# Mutations in a minibinder against the ribonuclease P protein component

The starting design is an 85-residue minibinder that meets its target, the protein component of ribonuclease P, mainly through an acidic N-terminal loop and its fourth helix.

Target sequence: MLPAANRMRRSDEFARTFRRGTRRGTRRLVVHAATTDAGEPPRVGFVVSKAVGGAVVRNRVKRRLRAVLMHRVTDLLPGTLVVVRALPPSANATSAELERDVDGSLTSLGLRAKVVPAR

Starting design: PDDLDDEYDDDSIERMLRRLLRRLRRKRRRGRMSRRARRAMRALQRFIDDYFPDGGERFERHPGYPKLLRDAFALYAEARRALAE

This is the structural model for those sequences.
Amino acid sequence: MLPAANRMRRSDEFARTFRRGTRRGTRRLVVHAATTDAGEPPRVGFVVSKAVGGAVVRNRVKRRLRAVLMHRVTDLLPGTLVVVRALPPSANATSAELERDVDGSLTSLGLRAKVVPAR
Amino acid sequence: PDDLDDEYDDDSIERMLRRLLRRLRRKRRRGRMSRRARRAMRALQRFIDDYFPDGGERFERHPGYPKLLRDAFALYAEARRALAE
């Protein structure tokens, strides 16, 4: 699971992160990003709407996305706020597909060093 | 302190907003509500009425969904600050 210091727990952080124009996505998900105080650790939150599926499906998508972000949080710059929003096609995505989507979106946002795609 | 979860869906957003509205209504009944808190309560009630009259379908299907997410969390943050006064 994500370390406690890297979990987004404040409403003003969520609100800031959803600010227009600071997002990148795929057909399966959107990564929303914002910057806060550089003295703060990076923080990550998740939104998985009911459009994705029933409770079992949504919990599976949440678990997979959290695992992907858990292995990426140390690559995020300090003061980075990230919310990953799942879209309906994520319901049938593999963990590898979600991982590629997140990595590509984070790279596009300039939030980490570029990752050379695995072949 | 205002400890939110780090994951949401439209149902948990609705619950979060309604819970705070209930806390504001309790403060009003006790006669300790500032002008700021009254404004926050009315804005929160209006948002809930607009987007969650029937289980959140209007919220999750709204064409401006990312903006509504921003607004929901911003309203929560303002109402939390007002409650703490």

The binder's loop runs along a target strand, with D6 and Y8 making backbone hydrogen bonds to target F46, and Y8 also to V48. Binder D6, E7, D9 and D11 form salt bridges with a basic patch made of target R7, K50, R58 and R66. On helix 4, binder L69, R70 and F73 cover the target helix that carries F14, A15 and F18.

All structures and changes in binding described here are computed, not measured.

## R70V + Y76M

R70V + Y76M is predicted to render the binder neither more nor less potent at binding the target. In helix 4, binder R70 lies against target A15 and F18; valine keeps F18 and trades A15 for R19. Methionine touches target S11 as the tyrosine did. Neither original side chain appears essential, and the starting design is kept.

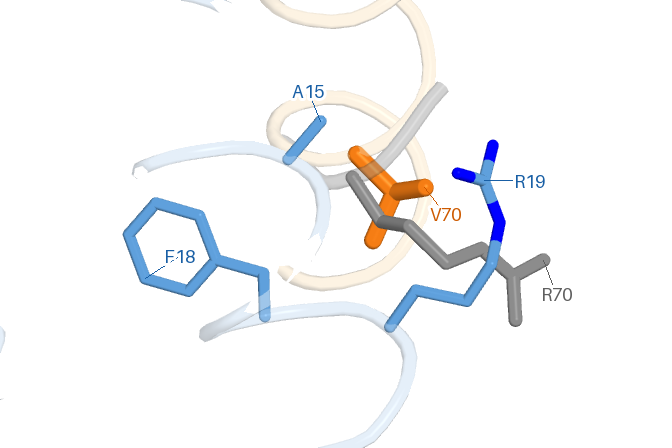
R70V beside target A15, F18 and R19, with the old side chain gray, the new one orange and target residues blue. Here and below, any dashes link polar atoms that lie close in one sampled model; only those that persist from model to model count as bonds in the text.

## L4M + D6L

For the L4M + D6L variant, the predicted affinity declines. In the starting loop, binder L4 hydrogen-bonds through its backbone to target R9, while D6 pairs with target R7 and R66. The variant cannot be placed reliably, but leucine cannot form salt bridges, which may contribute to the loss. Both mutations are dropped.

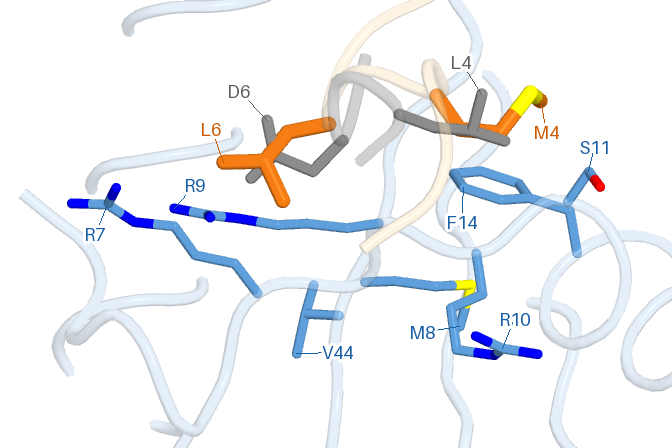
L4M and D6L near target R7, M8, R9, R10 and S11.

## L4S + D6Q

Here L4S + D6Q is examined. Modelled binding is greatly diminished, and the pair is set aside. Serine offers less surface than binder L4 laid against target R9, R10 and S11, and glutamine lacks the charge of binder D6. Either could matter, though the new contacts are too uncertain to say.

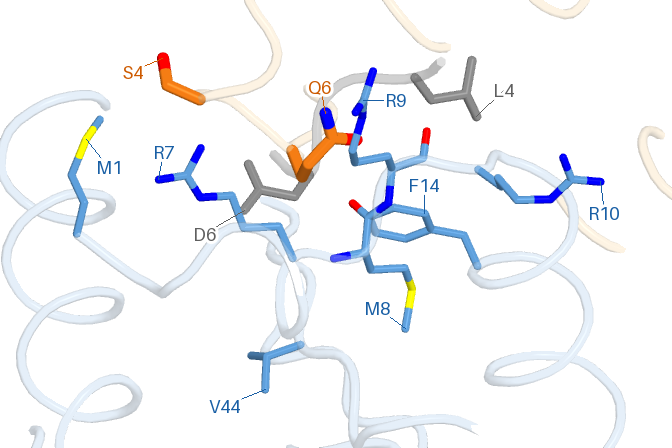
L4S and D6Q near target M1, R7, M8, R9 and R10.

## D2E + E7L

For D2E + E7L, the model expects binding to fall. Binder D2 only grazes target R9 and S11, whereas E7 rests on target F46 and K62 and pairs with R66. No dependable arrangement emerges for the variant. Removing the well-engaged glutamate seems a likelier cause than lengthening a peripheral acid, and neither change is kept.

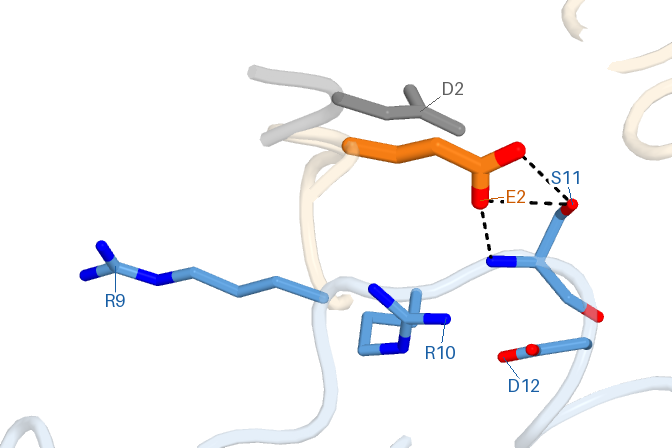
D2E beside target R9, R10, S11 and D12.

## D9F + R70I

In our computational screen, D9F + R70I is predicted to weaken binding sharply. Binder D9, in the loop, touches target S49 and forms a salt bridge with R58, which phenylalanine cannot reproduce. The variant's position is unresolved, but because helix 4 tolerates the similar valine at position 70, suspicion falls mainly on D9F. The starting design stands.

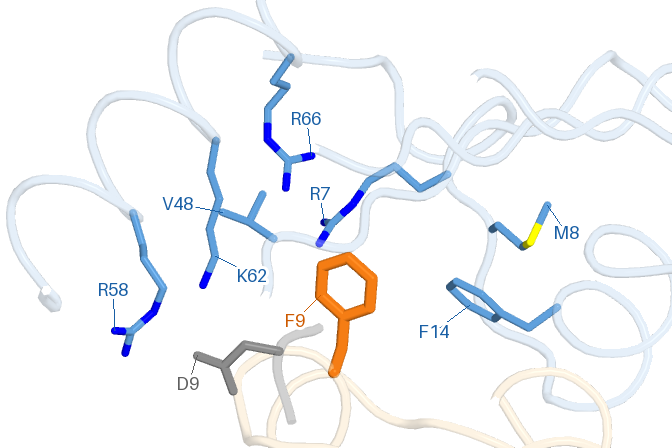
D9F, laid onto the earlier design's pose, near target V48, R58, K62 and R66.

## L4M + E60V

L4M + E60V renders the binder less potent in the prediction and is not carried forward. Binder E60, in helix 3, barely reaches target K50 and A51, and no trustworthy structure shows what valine does there. L4M is shared with another weaker variant, hinting that the loop prefers leucine beside target R9, although the mutation is not tested alone.

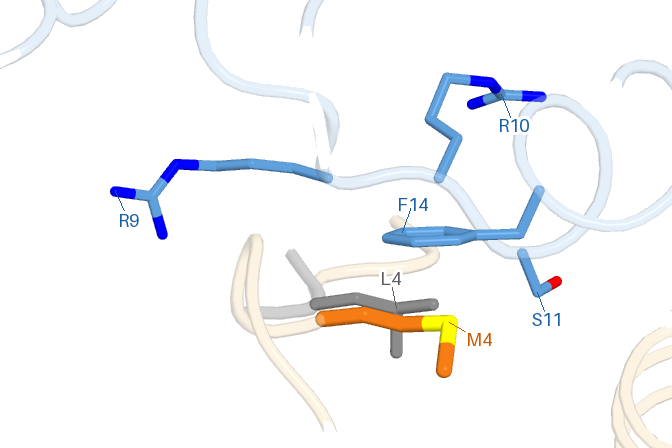
L4M beside target R9, R10, S11 and F14.

## D11Y + Y65Q

For the D11Y + Y65Q variant, the computed affinity declines. Binder D11, in helix 1, pairs with target K50, and Y65, in helix 4, leans on target R85. The mutations remove a complementary charge and an aromatic surface together. Without a clear picture of the new complex, their effects cannot be separated, and both are discarded.

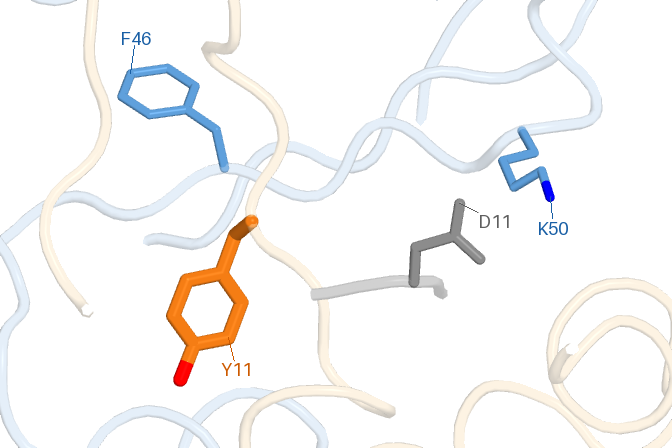
D11Y, laid onto the earlier design's pose, with target F46 and K50.

## D3E + L4D

Here D3E + L4D is examined. Predicted binding is much diminished. Binder D3 only skims target R9, while L4 has close contacts with R9, R10 and S11. Where the altered loop settles is unclear, but extra negative charge near these arginines apparently does not substitute for leucine's packing. The starting design remains the best design so far.

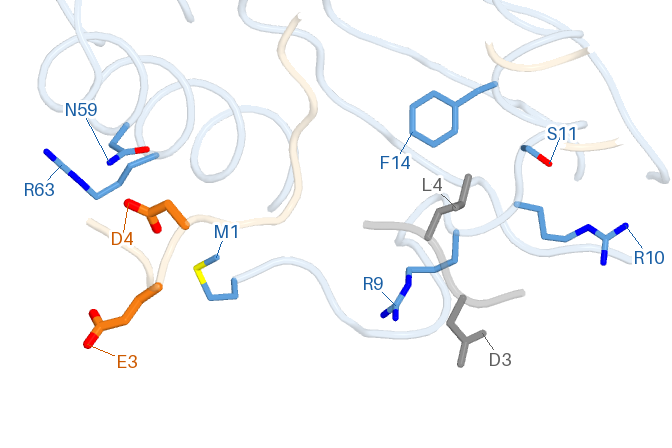
D3E and L4D, laid onto the earlier design's pose, near target R9, R10, S11 and F14.

## Y8F + F73L

For Y8F + F73L, the model expects binding to fall steeply, so neither is retained. Binder Y8 in the loop and F73 in helix 4 both contact target F14, and F73 also covers S11, A15 and F18. The variant yields no reliable complex. Losing the tyrosine hydroxyl, the ring at position 73, or both may disturb this aromatic cluster.

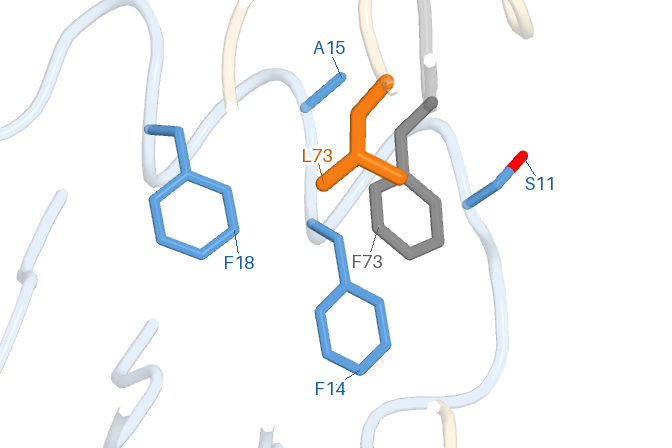
F73L against target S11, F14, A15 and F18.

## P66E + R70G

In our computational screen, P66E + R70G is predicted to strengthen binding greatly. In helix 4, binder P66 contacts only target H32; glutamate keeps that contact and adds salt bridges to target R23 and R85. Glycine gives up most of the packing of binder R70 on target A15 and F18, while neighbouring binder D71 gains a salt bridge to target R19.

Adding an acid and removing a base both plausibly suit this arginine-rich surface, so the credit belongs to the pair. This variant becomes the best design so far.

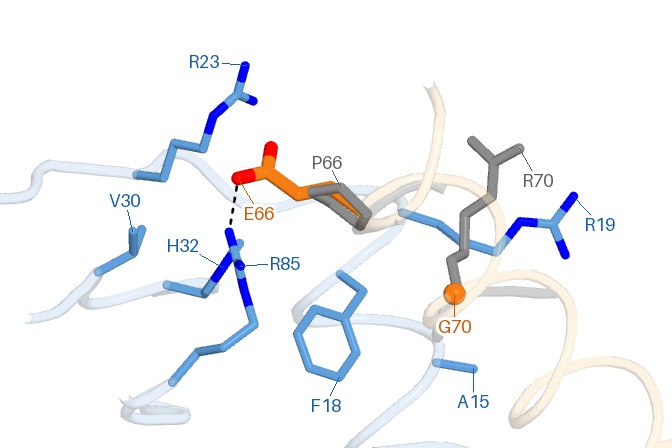
P66E and R70G with target A15, F18, R19, R23, H32 and R85.

## L69N + F73L

L69N + F73L is predicted to render the binder far less potent and is rejected. Binder L69 sits against target F18 and V47, and F73 against F14, A15 and F18. The new contacts are uncertain, but a polar asparagine and a smaller leucine would probably cover this hydrophobic patch poorly. F73L again accompanies a large loss, without being isolated.

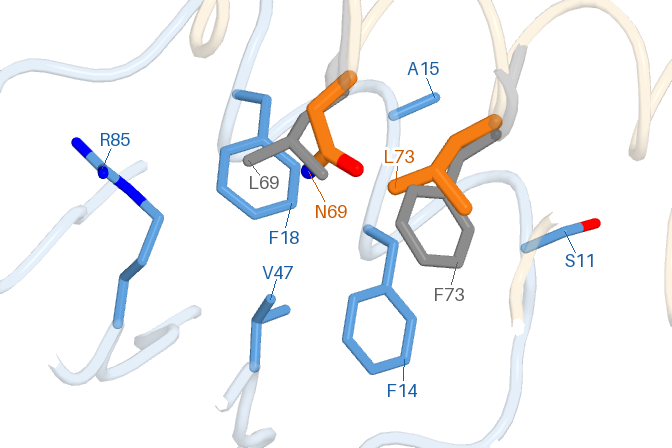
L69N and F73L, laid onto the earlier design's pose, with target F14, A15, F18 and V47.

## E60M + Y76A

For the E60M + Y76A variant, the predicted affinity improves. Where binder E60 hardly meets the target, methionine settles against target K50 and A51, plausibly because its flexible nonpolar chain suits their aliphatic surfaces. Alanine largely withdraws from target S11, which now contacts binder F73 and hydrogen-bonds to binder R80, perhaps using room the tyrosine vacates. Although binder D3 and L4 lose backbone hydrogen bonds to target R9, both mutations are carried forward.

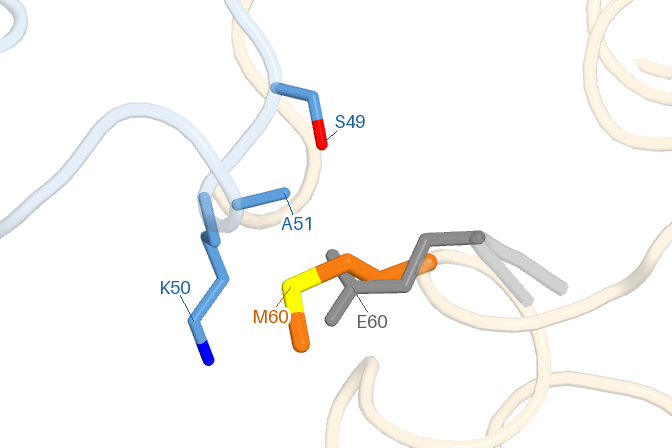
E60M beside target S49, K50 and A51.

## E7F + A77P

Here E7F + A77P is examined. Computed binding is diminished, and the pair is left behind. Phenylalanine keeps the contacts of binder E7 with target F46 and K62 and adds V48, but forfeits the salt bridge to R66. Proline retains target D12, loses S11 and may strain helix 4. As with E7L, hydrophobic bulk seems a poor exchange for the charge.

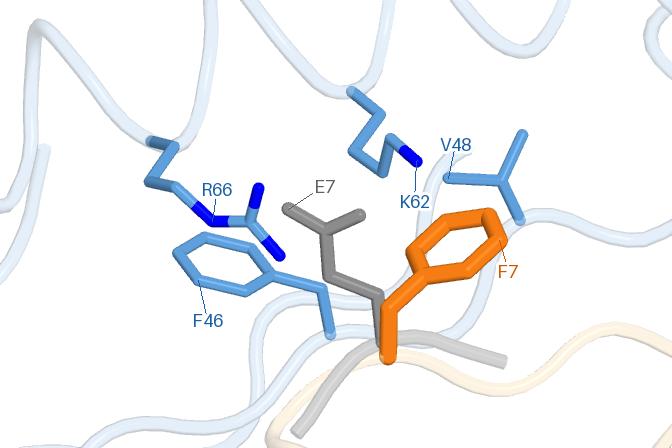
E7F among target F46, V48, K62 and R66.

## Y8T + E66D

For Y8T + E66D, the model expects binding to fall a long way. Threonine preserves the backbone hydrogen bonds of binder Y8 to target F46 and V48, but touches V47 in place of F14. Aspartate keeps the salt bridges to target R23 and R85 while losing the hydrogen bond to H32. Lost aromatic packing is a plausible cause, though the shorter acid could contribute. The best design so far is unchanged.

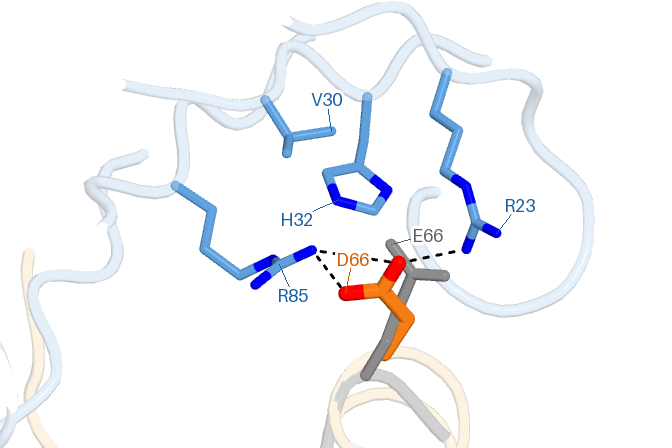
E66D with target R23, V30, H32 and R85.

## D6Y + D10E

In our computational screen, D6Y + D10E is predicted to strengthen binding. Tyrosine surrenders the salt bridge from binder D6 to target R66, but keeps the backbone bond to F46 and extends its packing from R7 and M8 to L2, F46 and R66. In helix 1, glutamate retains the hydrogen bonds of binder D10 to target S49 and the K50 backbone, while packing against K50 passes to binder D9. The contacts do not establish which mutation helps, and both join the best design so far.

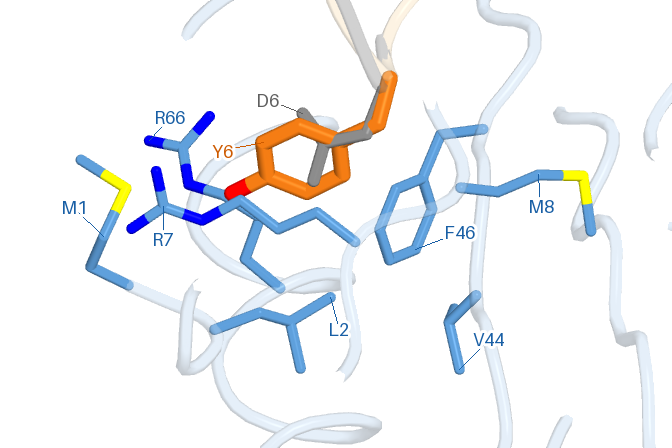
D6Y among target L2, R7, M8, F46 and R66.

## P1Q + Y6D

P1Q + Y6D leaves the binder's predicted potency about the same, so Y6 is kept. Neither residue at binder position 1 engages the target steadily. Restoring aspartate exchanges the broad packing of tyrosine for salt bridges to target R7 and R66. These look like comparable ways to fill the site, and the leucine and glutamine tried earlier offer neither ring nor charge. The result also suggests that D10E contributes to the preceding gain.

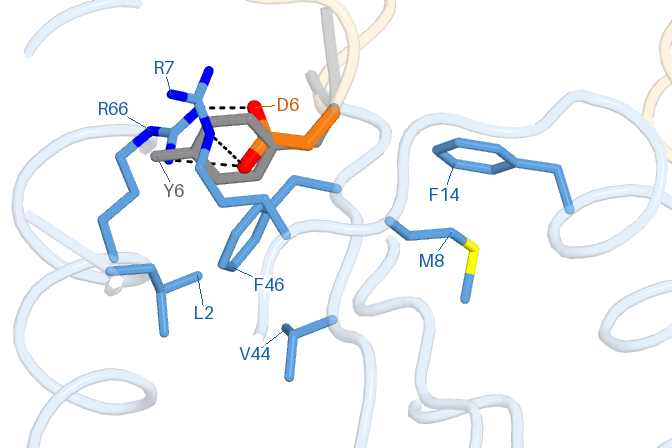
Y6D among target L2, R7, M8, F46 and R66.

## E66D + A74S

For the E66D + A74S variant, the modelled affinity holds roughly steady, and the pair is not adopted. Aspartate again pairs with target R23 and R85 without hydrogen-bonding to H32. Further along helix 4, serine adds a hydrogen bond to target R19, which alanine only touches. Unless that bond masks a cost, either acid serves at position 66, pointing to Y8T as the main liability in Y8T + E66D.

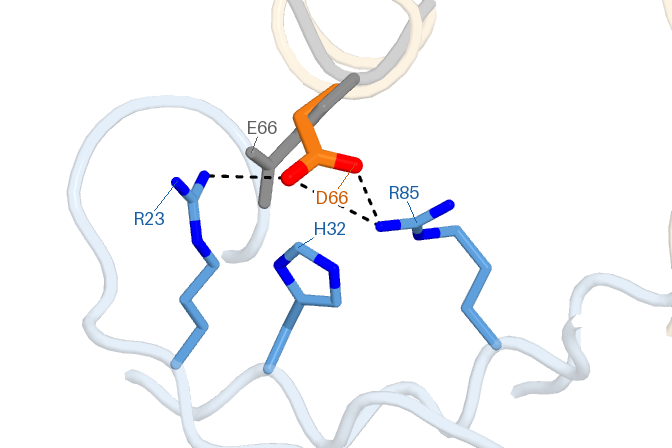
E66D beside target R23, H32 and R85.

## The resulting design

The best design overall carries D6Y + D10E + E60M + P66E + R70G + Y76A. It is predicted to bind far better than the starting design, and its interface is modelled with confidence.

Final sequence: PDDLDYEYDEDSIERMLRRLLRRLRRKRRRGRMSRRARRAMRALQRFIDDYFPDGGERFMRHPGYEKLLGDAFALAAEARRALAE

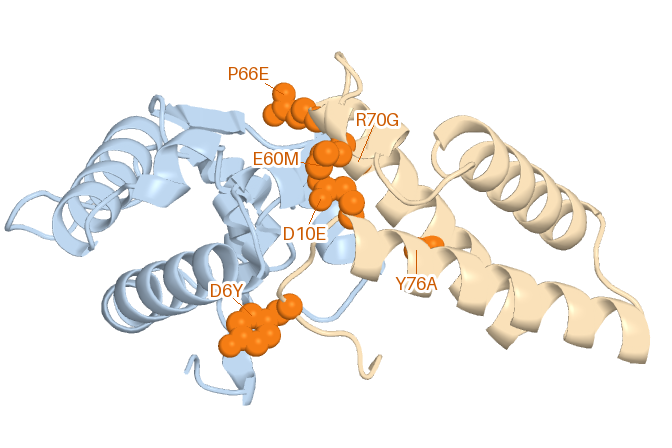
The whole final complex, with the target pale blue, the binder pale orange and side chains that differ from the start as orange spheres.

## What this target wants from a binder

The predictions favor an acidic binder with well-placed hydrophobic side chains, though paired mutations make each positional preference an inference. Binder positions 6 and 8 hold the loop against the target's F46 to V48 strand through their backbones. Position 6 accepts tyrosine or aspartate, and position 8 favors tyrosine against target F14. Acids at binder positions 7, 9 and 11 meet target R66, R58 and K50 respectively, while glutamate at 10 hydrogen-bonds to target S49.

On helix 4, the favored arrangement has an acid at 66 for target R23 and R85, D71 facing target R19, and L69 and F73 covering the patch around target F18. Small residues fit at binder positions 70 and 76, and methionine at 60 adds packing on target K50 and A51.

The predictions disfavor replacing the acids at binder positions 7, 9 and 11 with hydrophobic or aromatic residues, shrinking the rings at 8 and 73, making 69 polar, or placing proline at 77. Binder L4 is also best retained: although it is not a main contact in the final complex, every variant that replaces it is predicted to bind more weakly.